Minibinder mutations against a Mycobacteriales glutaredoxin domain-containing protein

The binder covered a mostly helical surface on its target, a glutaredoxin domain-containing protein from Mycobacteriales. One part ran from a glycine- and cysteine-bearing loop into a helix with an exposed phenylalanine and several charged side chains. Another helix contributed small nonpolar residues, a histidine and an arginine, and a separate loop added a glutamate.

Target sequence: MTITLYTQPGCGGCIFAAKDLRRTGVPFTERNVRADEAAAETVQRLYQEHRDPGVVPETPVIVIDGQVFFGAVELHAYLRELGRESAA

Starting binder sequence: SNNMALLDALDAKREMLAFLRQNPGVSRRSVRNFHAYIHLTKEEAVEDARARGDRRTARRIKREYRRFLRELRRLKRELFDN

A model of the two together, with the target as the first chain:
């Protein structure tokens, strides 16, 4: 399982995404789009590939085994559903 | 485990309010996204408490969420002149 979290300074949603990922216990890689031009280019490409034209790219973006989540709310909903399935 | 959902909900509210106070340049869209996250975690915590029959905890979560909404409305006025 490969998890990448794309962040930037001043990103409140990034705080929540990181907390949710840490709760899973699964290691993840954080990439700061202000310090890492390739990470910034990746976020722009993911928005172009998955979202409508004109949507402004935002952080966080989370990639889990090739599946892309845009924002902390999407990630949280996904992780909760996985947790419910595991508890059942 | 049940106290963890309540603690997570309270922690998220506290962190969001602190973040907004420290980052007055935040956009309306960011505040809306943060609110959506807190609402989701509140709904989950209430749902979990109800599933175990813990009405007292469910009521506490709702009360804390109403307090959060009052603080959020006040901060939004300060940030956006609403």
């Amino acid at each position: 399982m490969t998890i990448t979290l794309y962040t930037q300074p001043g990103c409140g949603g990034c705080i929540f995404a990181a907390k949710d990922l840490r709760r899973t216990g699964v290691p993840f890689t954080e990439r700061n789009v202000r310090a890492d031009e390739a990470a910034a280019e990746t976020v722009q490409r993911l928005y172009q590939e998955h979202r409508d034209p004109g949507v402004v790219p935002e952080t966080p973006v989370i990639v889990i085994d090739g599946q892309v989540f845009f924002g902390a709310v999407e990630l949280h909903a996904y992780l909760r559903e996985l947790g419910r399935e595991s508890a059942a | 485990s049940n106290n963890m959902a309540l603690l997570d909900a309270l922690d998220a509210k506290r962190e969001m309010l602190a973040f907004l106070r420290q980052n007055p340049g935040v956009s309306r869209r960011s505040v809306r996204n943060f609110h959506a996250y807190i609402h989701l975690t509140k709904e989950e915590a209430v749902e979990d408490a109800r599933a175990r029959g813990d009405r007292r905890t469910a009521r506490r979560i709702k009360r804390e969420y109403r307090r959060f909404l009052r603080e959020l409305r006040r901060l939004k006025r300060e940030l956006f002149d609403n």

All structures were computed, so every effect on binding was a prediction rather than a measurement.

The 82-residue starting binder met the target with two helices. On helix 1, D8 and D11 formed salt bridges with target R23 and K19, respectively. Binder A12 lay against target F16, E15 against target K19, and F19 against target G10, C11 and G12. On helix 2, R29 paired with target E58 and F34 covered target G12, while Y37 touched target F16, A72 and H76 and hydrogen-bonded to target D20. Binder L40 and E44 met target H76, and binder E44, E47 and D48 all formed salt bridges with target R80.

1. As a result of E to K at position 44, predicted affinity toward the target fell. On binder helix 2, E44 had rested against target H76 and R80, with a hydrogen bond to the first and a salt bridge to the second. The lysine variant could not be placed on the target reliably, so its contacts were unknown. A positive charge beside target R80 probably caused repulsion. The starting design remained the best so far.

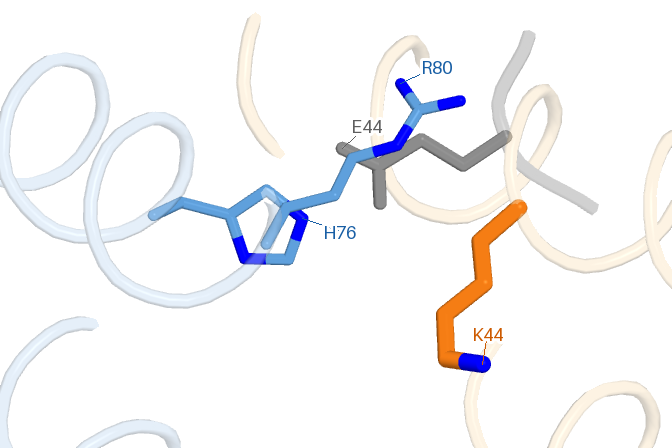
E to K at position 44, with the old side chain in gray, the new one in orange, and target H76 and R80 in blue. The close-ups each come from a single predicted structure, whose polar contacts are dashed; the discussion ignores those that don't recur across predictions.

2. Under S to Q at position 30, the interface was predicted to become stronger. Neither side chain made a consistent target contact from this helix 2 position, so the contacts did not explain the gain. Glutamine generally suits a helix better than serine does and may have steadied this segment. The mutation was carried forward.

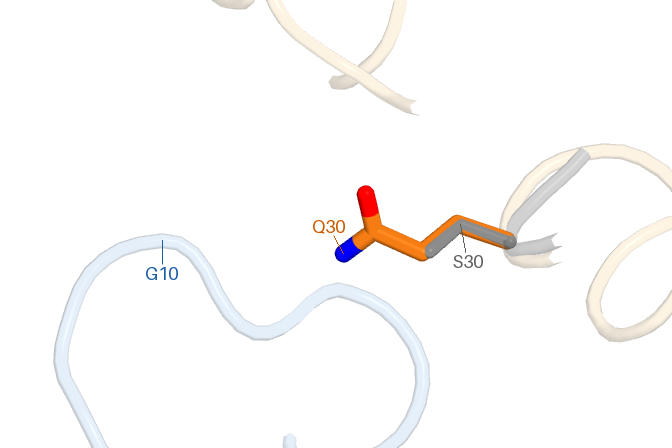
S to Q at position 30, shown with target G10.

3. The next mutation evaluated was F to M at position 34, and the result was a far tighter predicted binder than the best design so far. Both side chains lay against target G12 and F16 from helix 2, and the differences appeared nearby. Binder F19 gained contact with target I15, binder R29 settled against target E58, and binder Q30 formed a hydrogen bond to the backbone of target G10. Flexible methionine may have fitted this spot more closely than a rigid ring, letting its neighbors reach the target. M34 was kept alongside Q30.

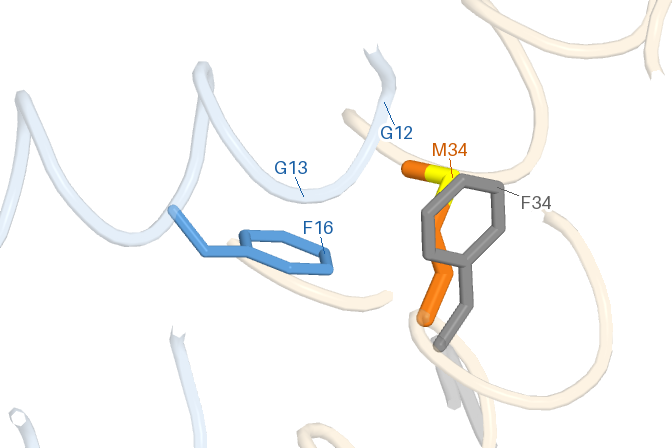
F to M at position 34, shown with target G12, G13 and F16.

4. After D to I at position 8, the computed affinity for the target was higher. This helix 1 position gave up its salt bridge with target R23 and instead nestled against both R23 and H76 of the target. An exposed salt bridge often contributes little because water competes for both charges, so a nonpolar side chain spanning two target helices was plausibly worth more. I8 joined Q30 and M34 in the best design so far.

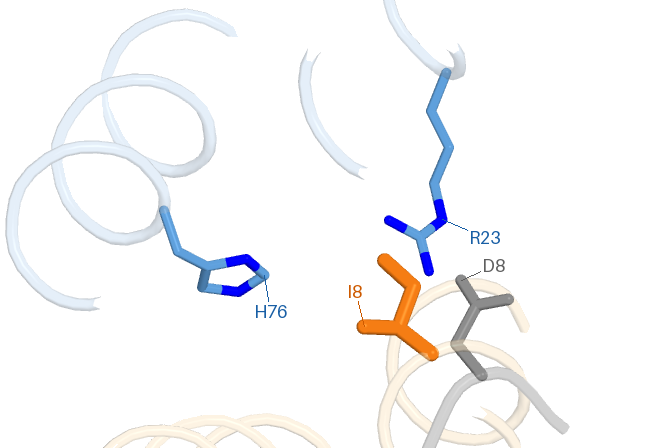
D to I at position 8, shown with target R23 and H76.

5. E to F at position 44, within the binding region, had a neutral influence on predicted binding. The glutamate's hydrogen bond to target H76 and salt bridge with target R80 disappeared. The ring lay against target H76, A77 and R80, and binder L40 also reached target A77. Either the added packing offset the lost polar contacts, or those contacts had contributed little. The mutation was not kept.

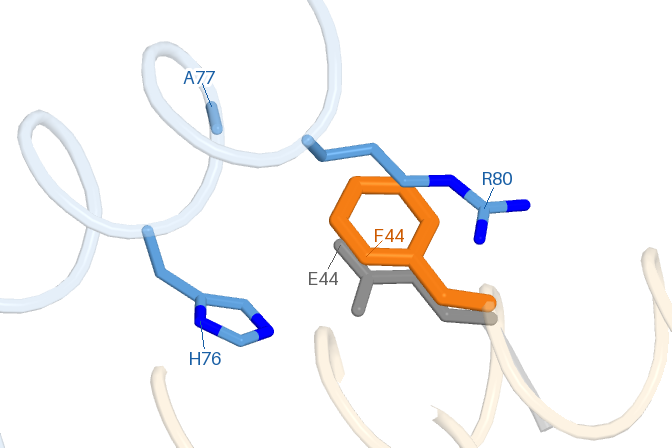
E to F at position 44, shown with target H76, A77 and R80.

6. Status of M to G at position 34: predicted affinity diminished versus the best design so far. Methionine had covered target G12 and F16, whereas glycine only grazed F16. Binder M16 picked up a contact with target F16, but binder I8 lost its packing against target H76, as did binder Y37 against target D20. Removing the side chain probably left a hollow, and glycine may also have loosened helix 2. M34 stayed.

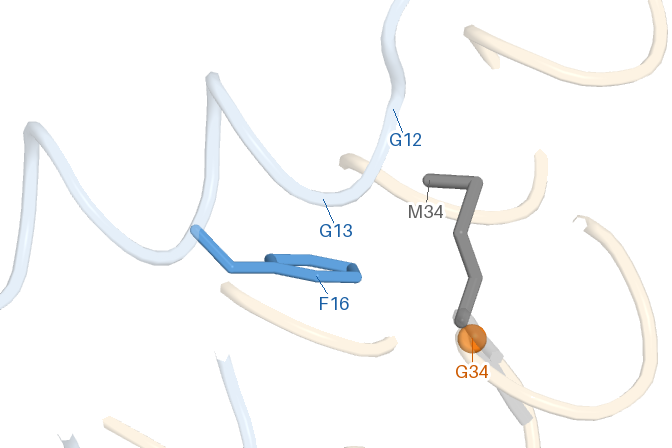
M to G at position 34, shown with target G12, G13 and F16.

7. As a result of E to K at position 78, modelled affinity was neither gained nor lost. The position lay on binder helix 3, where neither residue kept up any contact with the target. The charge reversal was presumably too far from the interface to matter, and it was not carried forward.

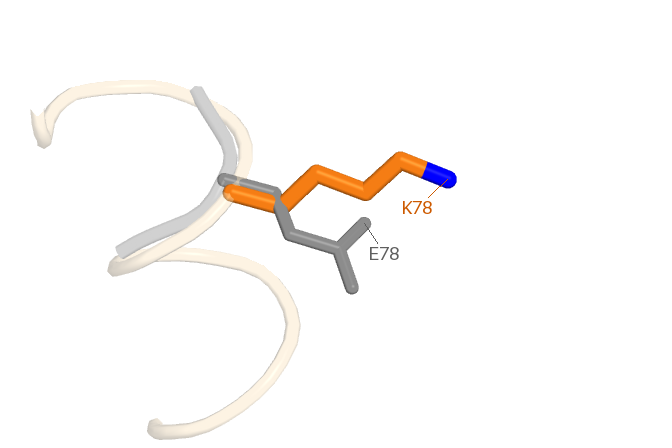
E to K at position 78, with no target residue near enough to be drawn.

8. Under R to D at position 29, the interface was predicted to become neither stronger nor weaker. On helix 2, arginine had leaned against target E58 and formed a salt bridge with it. Aspartate instead placed a negative charge close to that glutamate. These contacts suggested a penalty and did not explain the outcome, although water may have screened the charges. R29 was retained.

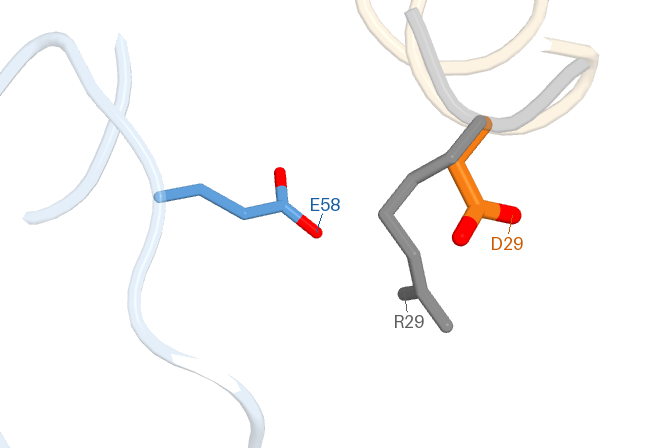
R to D at position 29, shown with target E58.

9. This trial evaluated Y to W at position 37, which gave a looser predicted binder than the best design so far. From helix 2, both rings touched target F16, D20, A72, V73 and H76 and hydrogen-bonded to D20. Tryptophan lacked tyrosine's additional hydrogen bond to target H76. Binder I8 also lost contact with that histidine, and binder N33 lost a hydrogen bond to target E58. The larger ring seemed to disturb a site where tyrosine's hydroxyl could serve two partners. Y37 stayed.

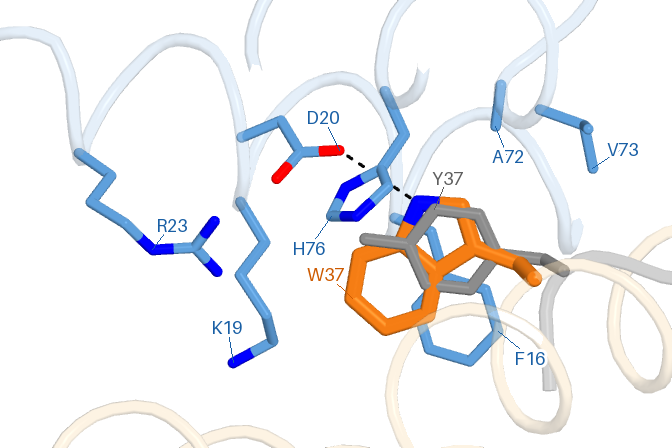
Y to W at position 37, shown among target residues including F16, D20, A72, V73 and H76.

10. After E to D at position 44, the expected affinity was about the same. The shorter acid kept the hydrogen bond to target H76 but no longer packed against it. It preserved the packing and salt bridge with target R80 and added a backbone hydrogen bond to that residue. Side-chain length appeared to matter little here, and the best design so far was unchanged.

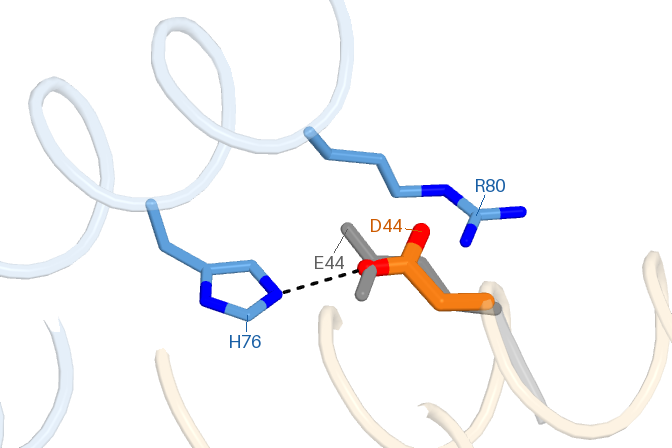
E to D at position 44, shown with target H76 and R80.

11. M to T at position 34, within the binding region, was predicted to disfavor binding. Threonine still touched target G12 and F16, as methionine had, but binder A12 lost its contact with target F16. Short, polar and branched near the backbone, threonine probably filled the space less well and suited the helix less, despite reaching the same partners. The mutation was dropped.

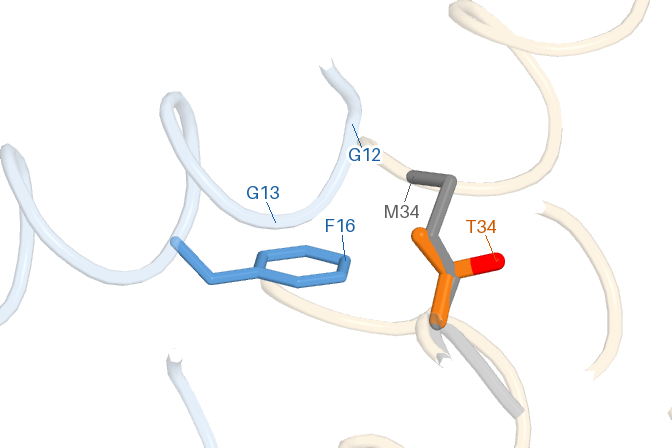
M to T at position 34, shown with target G12, G13 and F16.

12. Status of I to Y at position 8: computed affinity fell below that of the best design so far. Isoleucine had spanned target R23 and H76. Tyrosine left H76, lying against target K19 and R23 and hydrogen-bonding to target D20. Elsewhere, binder A12 came away from target F16 and binder T41 from target H76. The long ring may have shifted the binder enough to cost more than the new hydrogen bond returned. I8 was retained.

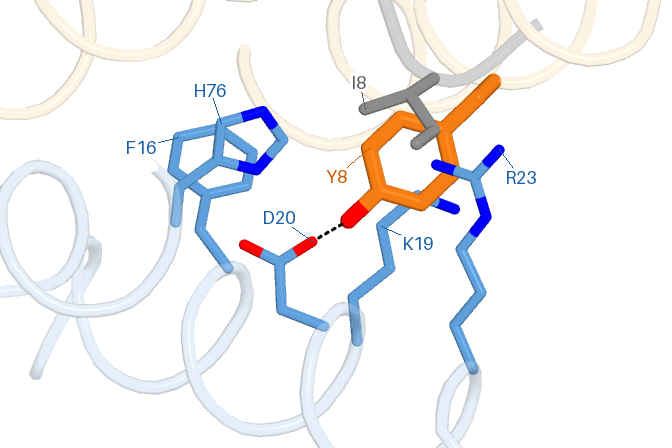
I to Y at position 8, shown with target F16, K19, D20, R23 and H76.

13. As a result of A to Y at position 12, a great deal of predicted affinity was lost. On helix 1, alanine had touched only target F16. Tyrosine reached target F16, K19 and D20, with hydrogen bonds to the side chain and backbone of D20 and to target R23. However, packing was lost between binder I8 and target H76 and between binder Y37 and target D20. The ring probably acted as a wedge in a space sized for a methyl group, making its own contacts at the expense of the overall fit. A12 stayed.

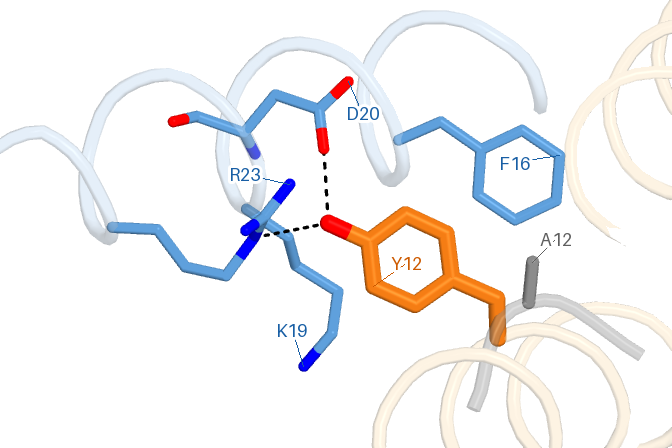
A to Y at position 12, shown with target F16, K19, D20 and R23.

14. Under E to Q at position 44, the modelled interface remained about as strong as before. Glutamine kept the hydrogen bond to target H76 and the packing against target R80, but lost the salt bridge and the packing against H76. The negative charge seemed dispensable, perhaps because binder E47 and D48 also paired with target R80. The mutation was not adopted.

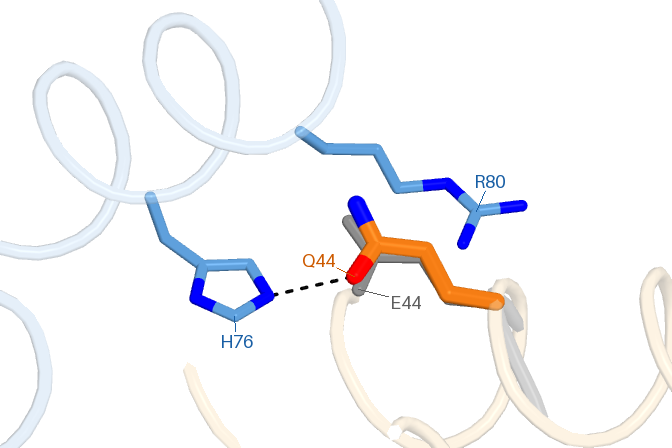
E to Q at position 44, shown with target H76 and R80.

15. The mutation evaluated here was E to M at position 15, and the resulting binder was predicted to be about as tight as the best design so far. On helix 1, glutamate had lain along target K19 and formed a salt bridge with it. Methionine touched target I15, F16 and K19, and binder M34 gained contact with target I15. The wider nonpolar contact apparently balanced the lost charge pair. E15 was retained.

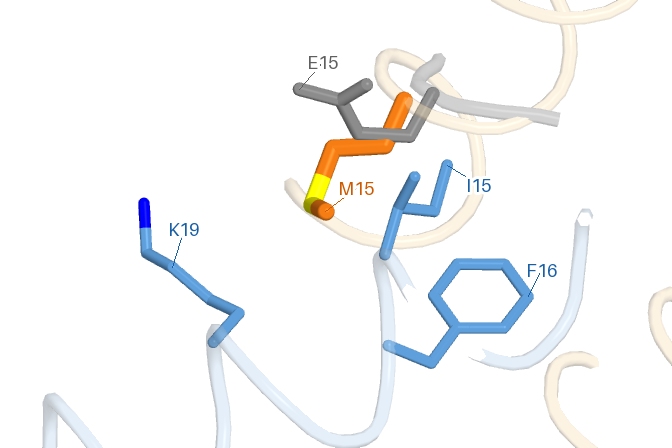
E to M at position 15, shown with target I15, F16 and K19.

16. After E to V at position 44, predicted affinity was essentially unchanged. Of the glutamate's contacts with target H76 and R80, valine preserved only the packing against R80. Binder L40 gained contact with target A77, while target H76 lost its contact with binder I8 and its hydrogen bond with binder Y37. The contacts did not explain why these losses cost so little. The mutation was not kept.

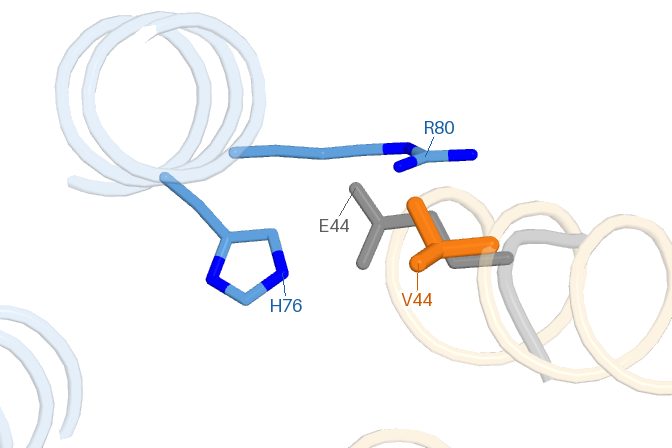
E to V at position 44, shown with target H76 and R80.

The best design overall carried D to I at position 8, S to Q at position 30 and F to M at position 34. It was predicted to bind far better than the starting design, and its interface was modelled with confidence.

Final binder sequence: SNNMALLIALDAKREMLAFLRQNPGVSRRQVRNMHAYIHLTKEEAVEDARARGDRRTARRIKREYRRFLRELRRLKRELFDN

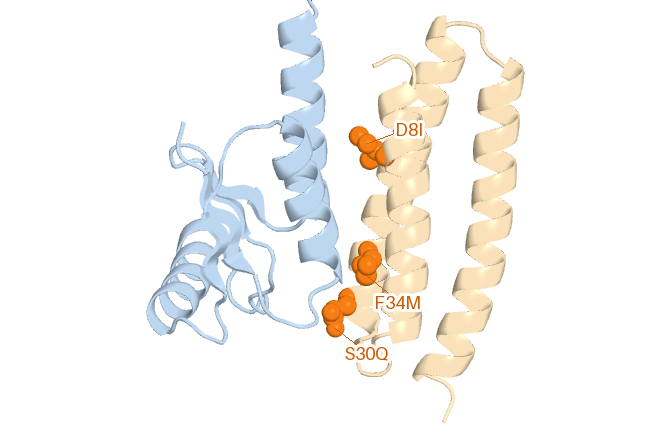
The whole final complex, with the target in pale blue, the binder in pale orange, and the side chains that differ from the start as orange spheres.

The predictions favored a close fit around target G12, F16 and H76, carried by binder positions 8, 12, 34 and 37. Position 34 did best with long, flexible, nonpolar methionine, ahead of phenylalanine, threonine and glycine. Position 8 favored compact, nonpolar isoleucine, position 12 small alanine, and position 37 a tyrosine that hydrogen-bonded to both D20 and H76 of the target. Glutamine was preferred to serine at position 30, where it eventually reached the backbone of target G10.

Individual salt bridges appeared to matter less, since those at binder positions 15, 29 and 44 could each be replaced without a clear predicted cost. The changes to avoid, according to the predictions, were a positive charge at position 44 beside target R80, a shortened side chain at position 34, and larger aromatic residues at positions 8, 12 and 37, even when they added contacts of their own.